Mutating a nanobody against Acinetobacter puyangensis MutT

Target, the NUDIX-family 8-oxo-dGTP pyrophosphatase MutT: MIRHKVCPIVLKKNQARLDILLFQHPNAGIQLVKGTPDPDEDLIQAAARELWEESGLKVNPDSLHYLGEKIFSIVNQQWHFYYCESNENRMQWSWQTIDDHGHTFDFFWSDLHNIHQKMKDWKMHPVFSDVLLYIQKHFKQGHK

Starting nanobody (VHH): EVQLVESGGGLVQAGGSLRLSCVASGIPVGLTRMAWYRQPPGNERDWVATILYDDGFYADSVKGRFTVSRDNAKNTLYLQMNSLEPEDTATYYCWDNKGDIWGQGTLVTVSS

Backbone model:
Amino acid sequence: MIRHKVCPIVLKKNQARLDILLFQHPNAGIQLVKGTPDPDEDLIQAAARELWEESGLKVNPDSLHYLGEKIFSIVNQQWHFYYCESNENRMQWSWQTIDDHGHTFDFFWSDLHNIHQKMKDWKMHPVFSDVLLYIQKHFKQGHK
Amino acid sequence: EVQLVESGGGLVQAGGSLRLSCVASGIPVGLTRMAWYRQPPGNERDWVATILYDDGFYADSVKGRFTVSRDNAKNTLYLQMNSLEPEDTATYYCWDNKGDIWGQGTLVTVSS
């Protein structure tokens, strides 16, 4: 049975630059917020909940827009993508999750247009590099 | 051992209100993500609402009518159900994400 994930993409526009929200996991490198929906949970609600749980950003689920879905065979998972635009002013912050031991995630913004170059310097599971390239295709420069 | 015990179900006329309780033991309700589910007679289980930190997330069918909350001092999760409809008739369960633990359920019957 293929596993399902929701991925709430958070974007921030500064004139011509489009930033995407990422975080440093203490043990696993750079990631995007994602999670497994609870049994029978509505996916858009799960996306908003995962963002709240993992990052401390509270968004109205109605402000999330469906981007698409894709199967990532390296992890045998089907990811469902939603995005929102944020007016968050913090350039970086730390958030402690509710999980066992309360991992602290360090959030930061990265230029989505330049993401290929940035990824060369990061510790990152291959699924996340594939995810970032998928996202970048949907927000190409000059037409976003 | 984690245990969840629901109560507060019963018979109510359409338009009425009920408050369900879920008393937890073996785990603090404030340290886990918890949810309410319901199973209508002869149907599959449906997600109703989730509480995380102090915020609720709701299925479209109950949004605006149901409110999830908790009282950490009493280690209790609540579901306030207002403007009840016959379609809300179901056995209601609380669920703890961390242990994947379910209560035994409490029956709510909404008559027209």
């Amino acid at each position: 049975m293929i596993r399902h994930k929701v991925c709430p993409i958070v974007l921030k526009k500064n004139q011509a630059r489009l930033d995407i929200l990422l975080f440093q996991h203490p043990n696993a490198g750079i990631q995007l917020v994602k999670g497994t929906p609870d049994p029978d949970e509505d996916l858009i609600q799960a996306a908003a909940r995962e963002l709240w749980e993992e990052s401390g950003l509270k968004v109205n689920p109605d402000s999330l827009h469906y981007l698409g879905e894709k199967i990532f065979s390296i992890v045998n998972q089907q990811w469902h993508f939603y995005y929102c635009e944020s007016n968050e002013n913090r350039m970086q912050w730390s958030w402690q999750t509710i999980d066992d031991h309360g991992h602290t995630f360090d959030f930061f913004w990265s230029d989505l247009h330049n993401i290929h170059q940035k990824m060369k310097d990061w510790k990152m599971h291959p699924v996340f590099s594939d995810v970032l390239l998928y996202i970048q295709k949907h927000f190409k420069q000059g037409h976003k | 051992e984690v245990q969840l015990v629901e109560s507060g179900g019963g018979l109510v006329q359409a338009g009425g209100s009920l408050r369900l309780s879920c008393v937890a033991s073996g785990i603090p309700v404030g340290l886990t993500r918890m949810a309410w589910y319901r199973q209508p007679p002869g149907n599959e289980r449906d997600w109703v609402a989730t509480i995380l930190y102090d915020d609720g997330f709701y299925a479209d069918s109950v949004k605006g009518r149901f409110t999830v909350s908790r009282d950490n001092a009493k280690n209790t999760l609540y579901l306030q159900m207002n403007s009840l409809e016959p379609e809300d008739t179901a056995t209601y369960y609380c669920w703890d994400n961390k242990g994947d633990i379910w209560g035994q359920g409490t029956l709510v019957t909404v008559s027209s």

The site combines an acidic target loop (D38 to D42), a helical face (Q45, A48, R49, W52, E53) and nearby K58, W95 and I98. The binder meets the loop mainly with framework residues Y37 and W47 and CDR3 residue W95. Its CDR2 lies along the helix, and R33 in CDR1 forms salt bridges with target D38 and E53.

All structures and binding outcomes here are computed, with no affinity measurements behind them. Numbering is sequential along each chain and follows no antibody scheme. Mutations are always on the binder, and each step is compared with the parent, the best design so far.

Step 1. Bottom line on L52A: predicted binding is about unchanged. This CDR2 leucine packs against target W52, E53 and I98. Alanine keeps the backbone hydrogen bond to W52 and lies against R49 and E53, while binder D55 loses its hydrogen bond to W52. The leucine's bulk seems dispensable, but the starting design remains the parent.

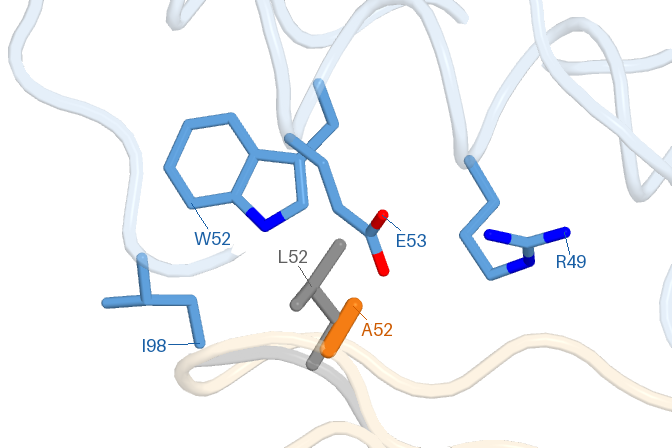
L52A beside target R49, W52, E53 and I98, with the old side chain gray, the new one orange and target residues blue. Only one of the repeated predictions is pictured each time, with dashes for its possible hydrogen bonds; the text follows the consensus of the predictions, so the two can differ.

Step 2. The T50K variant's predicted affinity sinks far below the parent's. The CDR2 threonine only grazes target D38, E41 and R49, and with lysine no reliable complex emerges. Despite the nearby acids, a long cation may be crowded here or repelled by R49. The mutation is dropped.

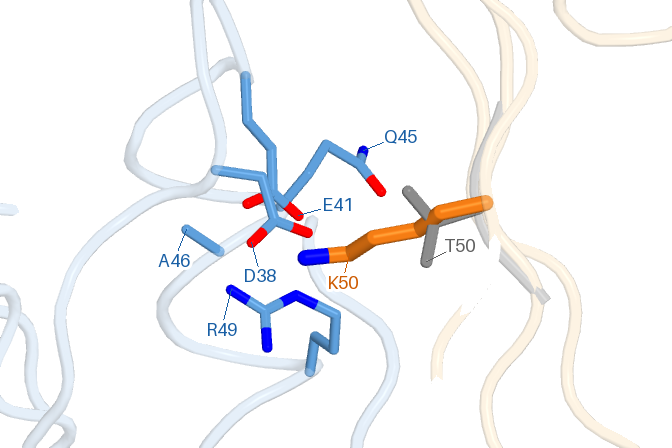
T50K laid onto the parent's pose, with target D38, E41, Q45, A46 and R49.

Step 3. With L31D and L52A together, the modelled hold on the target is firmer than the parent's. Position 31 in CDR1 only brushes target I98 as either residue, and A52 repeats the contact changes of step 1. Binder R33 now packs against target E53, and binder N97 gains a hydrogen bond to target D38. L52A alone was neutral, so the gain appears to need L31D, alone or in combination. Both are carried forward.

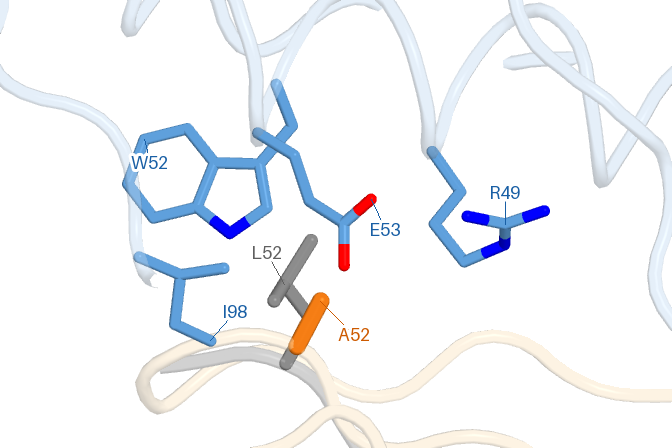
L52A, one mutation of the pair, with target R49, W52, E53 and I98.

Step 4. D55E on the binder: predicted binding is up. Both acids at this CDR2 position pack against target W52 and K58 and form a salt bridge with K58, so the contacts do not explain the gain. Glutamate's extra methylene may let it reach the lysine more comfortably. E55 joins the parent.

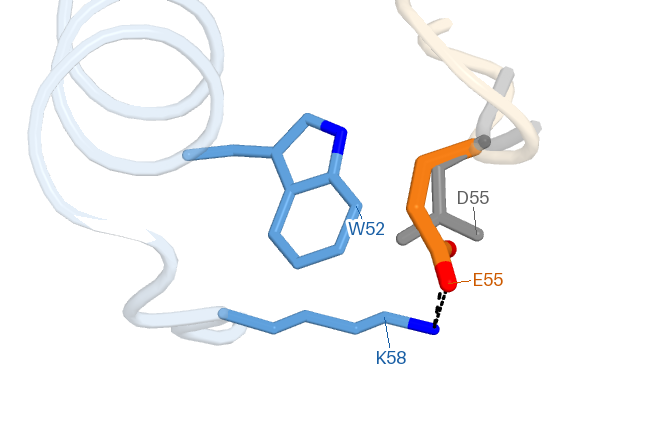
D55E with target W52 and K58.

Step 5. Bottom line on N97R: improved predicted binding. In CDR3, asparagine's hydrogen bond to target D38 becomes a salt bridge from arginine. A positive side chain plausibly suits this acidic loop better than a neutral amide. The parent now carries L31D, L52A, D55E and N97R.

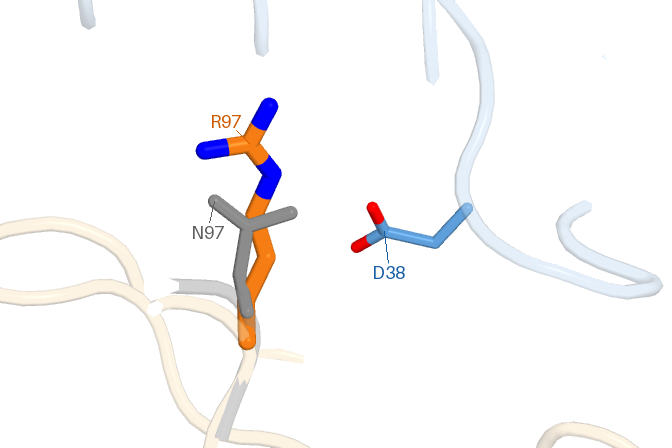
N97R with target D38.

Step 6. With D54L and F57I, both in CDR2, predicted affinity falls far below the parent's. Binder D54 has little contact with target W52, whereas F57 rests on target A48, R49 and W52. The variant has no dependable pose, and this step cannot apportion the loss. Neither mutation is kept.

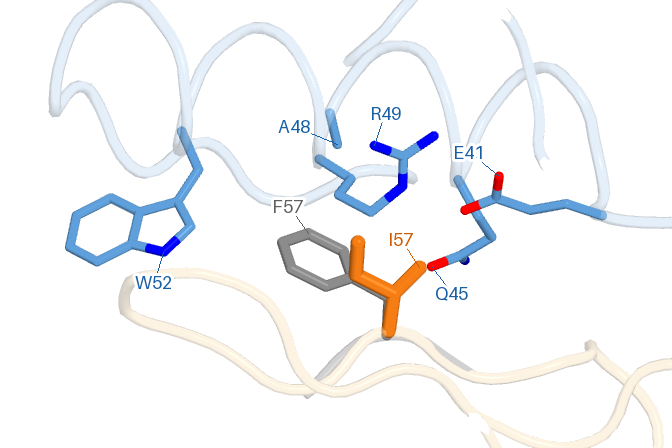
F57I from the double mutant, laid onto the parent's pose, with target E41, Q45, A48, R49 and W52.

Step 7. With F57I alone, the modelled hold is far looser than the parent's. Again no reliable pose forms, so this mutation is enough to account for step 6. A flat ring probably covers the helical surface at target A48, R49 and W52 in a way that branched isoleucine cannot. F57 stays.

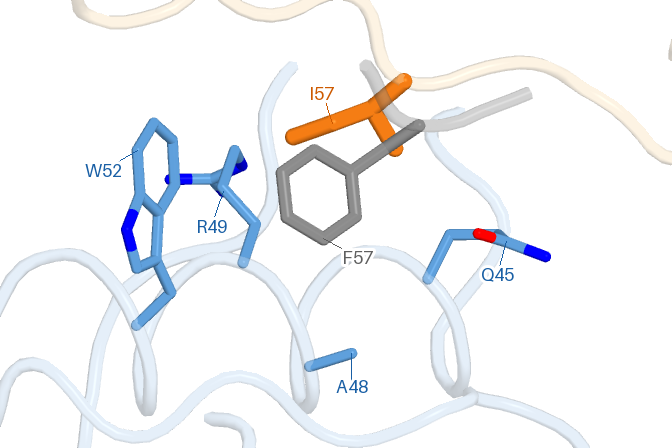
F57I with target Q45, A48, R49 and W52.

Step 8. T50I and W95F on the binder: predicted binding is sharply down. T50 in this parent packs against target R49, and isoleucine also presses on D38 and E41. Binder W95 covers target D38 and P39, while phenylalanine scarcely reaches P39. Binder R33 trades its packing on target E53 for a salt bridge to E50, and binder R97 adds packing on D38. Hydrophobic bulk beside the acids, lost loop coverage, or both could be responsible. The pair is dropped.

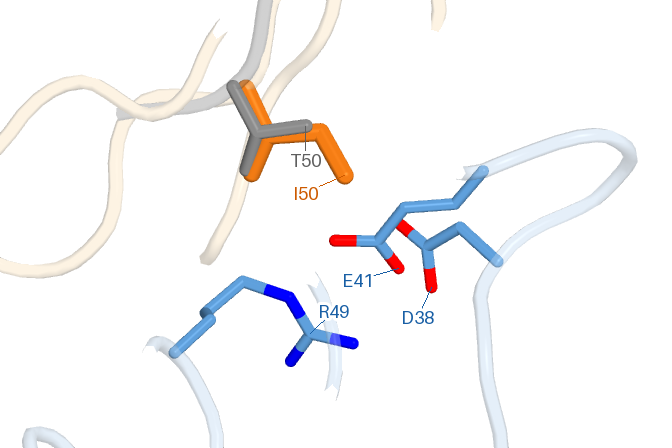
T50I, one mutation of the pair, with target D38, E41 and R49.

Step 9. Bottom line on the reversion A52L: poorer predicted binding. Leucine keeps the backbone hydrogen bond to target W52 and regains packing on it, but gives up target R49, and binder R33 no longer packs against target E53. The small residue may let this parent sit closer to the helix. Since the exchange was neutral in step 1, the preference seems to depend on the other mutations. A52 stays.

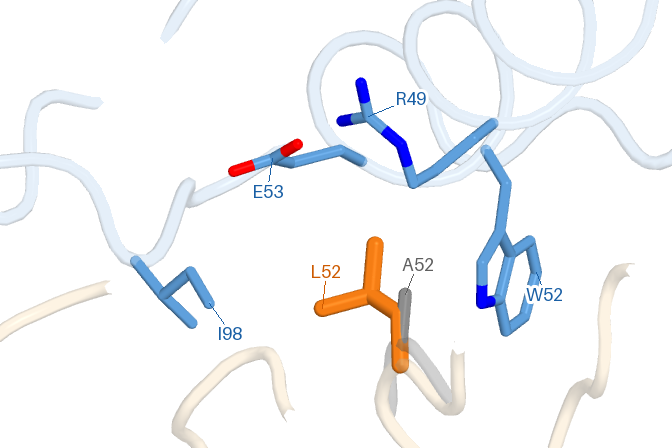
A52L with target R49, W52, E53 and I98.

Step 10. The Y53G variant's predicted affinity stays about level with the parent's. The CDR2 tyrosine packs against target W52, E53, W95 and I98 and hydrogen-bonds to the I98 backbone. Glycine only skims W52 and I98, and binder T50 loses its packing on target R49. The contacts do not explain why so much can go at no evident cost. The parent is unchanged.

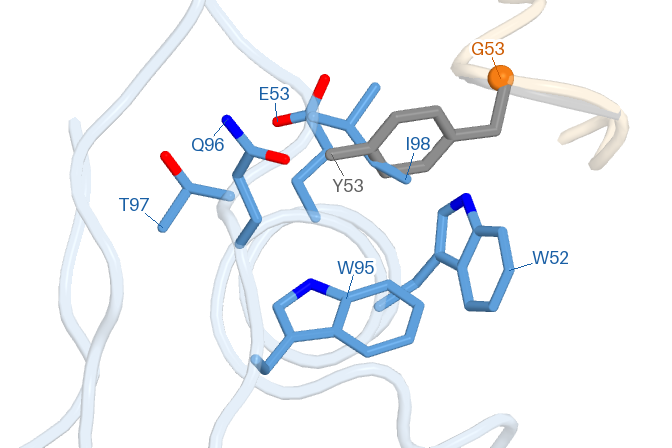
Y53G with target W52, E53, W95, Q96, T97 and I98.

Step 11. With D31N, the modelled hold is neither firmer nor looser. Asparagine packs against target I98, which aspartate hardly reaches, so the charge at binder position 31 appears unnecessary. Binder R33 gains a salt bridge to target E50 and loses its packing on E53, which suggests that this packing alone does not explain steps 3 and 9. D31 stays.

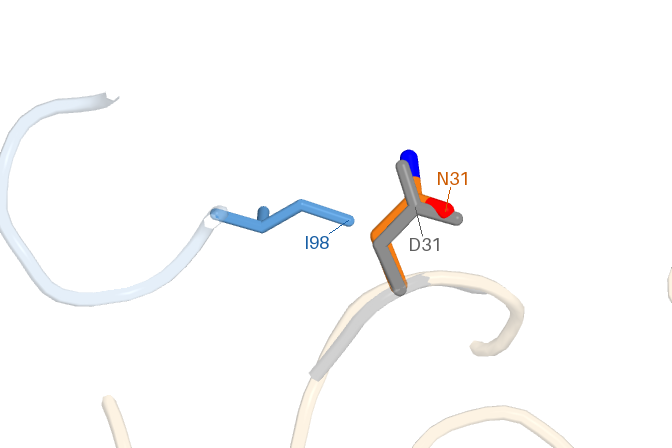
D31N with target I98.

Step 12. T50W on the binder: predicted binding is far down. Threonine fits against target R49, but tryptophan leaves no credible pose. Together with the lysine result, this suggests too little room for a large side chain, charged or aromatic. T50 stays.

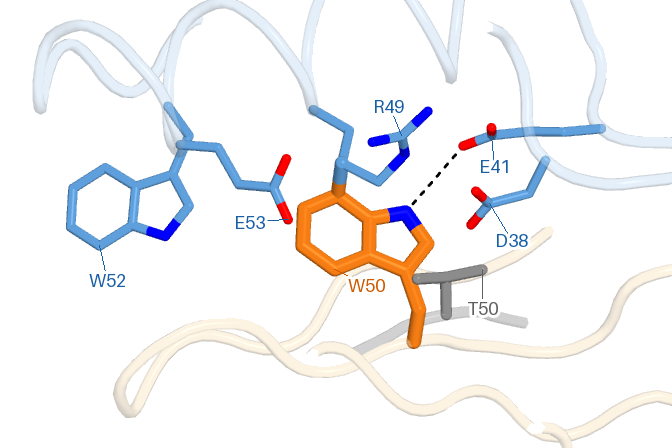
T50W with target D38, E41, R49, W52 and E53.

Step 13. Bottom line on Y53R: predicted binding is essentially unaffected. Arginine keeps tyrosine's packing on target W52, W95 and I98, and hydrogen-bonds to the backbone of target E53 and Q96 in place of I98. As with glycine, quite different contacts give a similar result. Y53 stays.

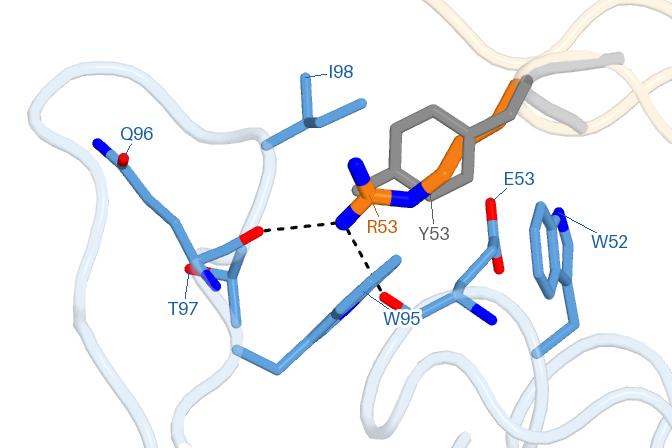
Y53R with target W52, E53, W95, Q96, T97 and I98.

Step 14. The W95R variant's predicted affinity drops below the parent's. Binder W95 lies across target D38 and P39, whereas arginine keeps only P39 and forms no salt bridge with the loop. The broad indole surface seems more useful here than a positive charge. The mutation is dropped.

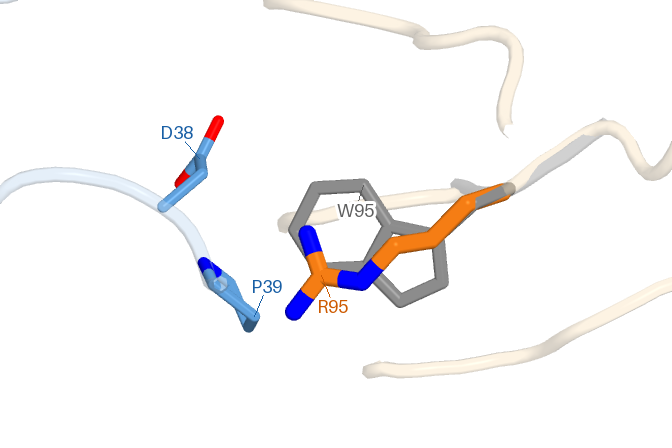
Binder mutation W95R with target D38 and P39.

Step 15. With F57L and Y58W, the modelled hold is much looser. In the parent's CDR2, F57 covers target A48, R49 and W52, and Y58 makes a backbone hydrogen bond to target Q45. The variant has no trustworthy pose. Losing the ring at 57 would fit step 7, but Y58W may also contribute. Neither is kept.

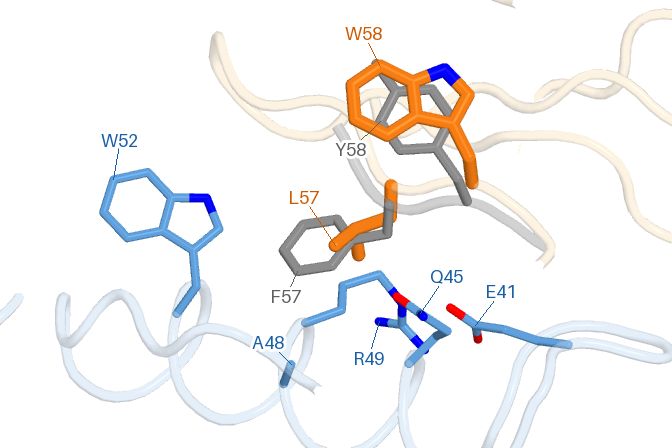
F57L and Y58W with target E41, Q45, A48, R49 and W52.

Step 16. D31E and D54E on the binder: predicted binding is flat. Both keep their charge and gain length. E31 still only brushes target I98, while E54 now packs against target W52, without evident benefit. The parent is unchanged.

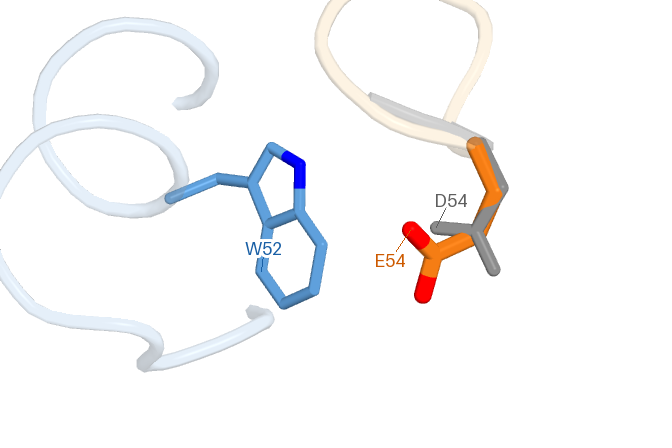
D54E, one mutation of the pair, with target W52.

Step 17. Bottom line on D31Y: little change in predicted binding. Tyrosine packs against target I98, and binder R33 adds a salt bridge to target E50. Acid, amide and aromatic side chains fare alike at 31, as might be expected at the rim of an interface. D31 stays.

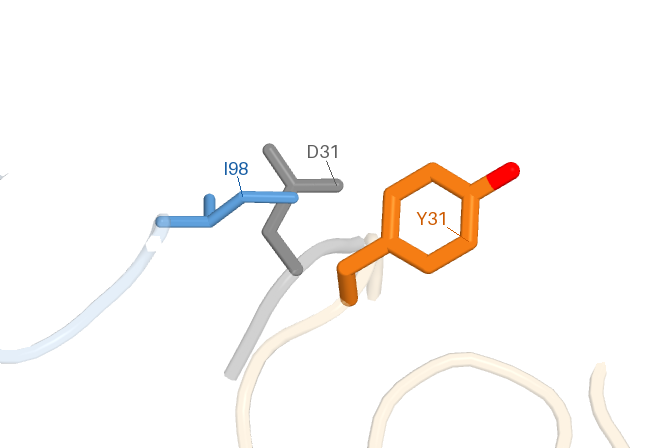
D31Y with target I98.

Step 18. The Y53F variant's predicted affinity stays close to the parent's. Phenylalanine preserves the packing on target W52, E53, W95 and I98 but lacks the hydroxyl and loses the hydrogen bond to the I98 backbone. That bond evidently adds little. Y53 stays.

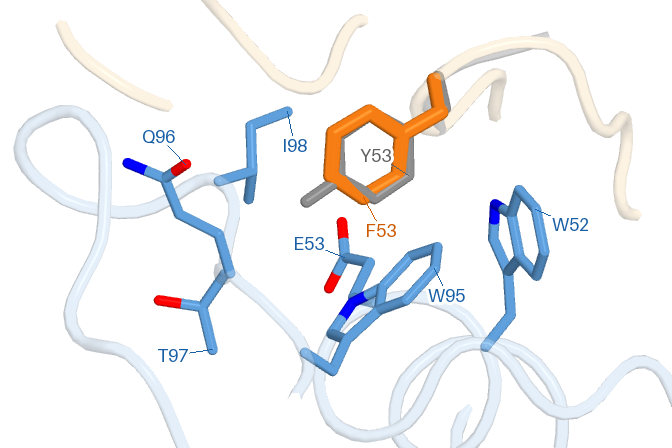
Y53F with target W52, E53, W95, Q96, T97 and I98.

The best design is the one from step 5, carrying L31D, L52A, D55E and N97R. It has a confidently modelled interface and is predicted to bind far better than the start.

Final nanobody: EVQLVESGGGLVQAGGSLRLSCVASGIPVGDTRMAWYRQPPGNERDWVATIAYDEGFYADSVKGRFTVSRDNAKNTLYLQMNSLEPEDTATYYCWDRKGDIWGQGTLVTVSS

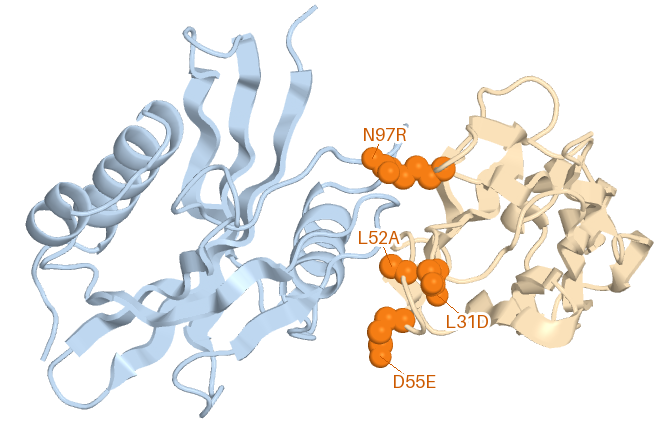
The whole final complex, target pale blue and binder pale orange, with side chains that differ from the start as orange spheres.

Against the target's helix, the predictions favor a binder with phenylalanine at 57 over target A48, R49 and W52, a compact threonine at 50 and, alongside the other retained mutations, alanine at 52. Against the acidic loop they favor tryptophan at binder 95 over target D38 and P39, and arginine at 97 paired with D38. Glutamate is preferred to aspartate at binder 55, opposite target K58. Binder R33, Y37 and W47 also make interface contacts, but no step tests them.

Binder positions 31 and 53 accept varied side chains, and extra contacts there bring no predicted gain. The changes to avoid are large residues at 50, replacing the ring at 57 with isoleucine, restoring leucine at 52, and exchanging the tryptophan at 95 for arginine.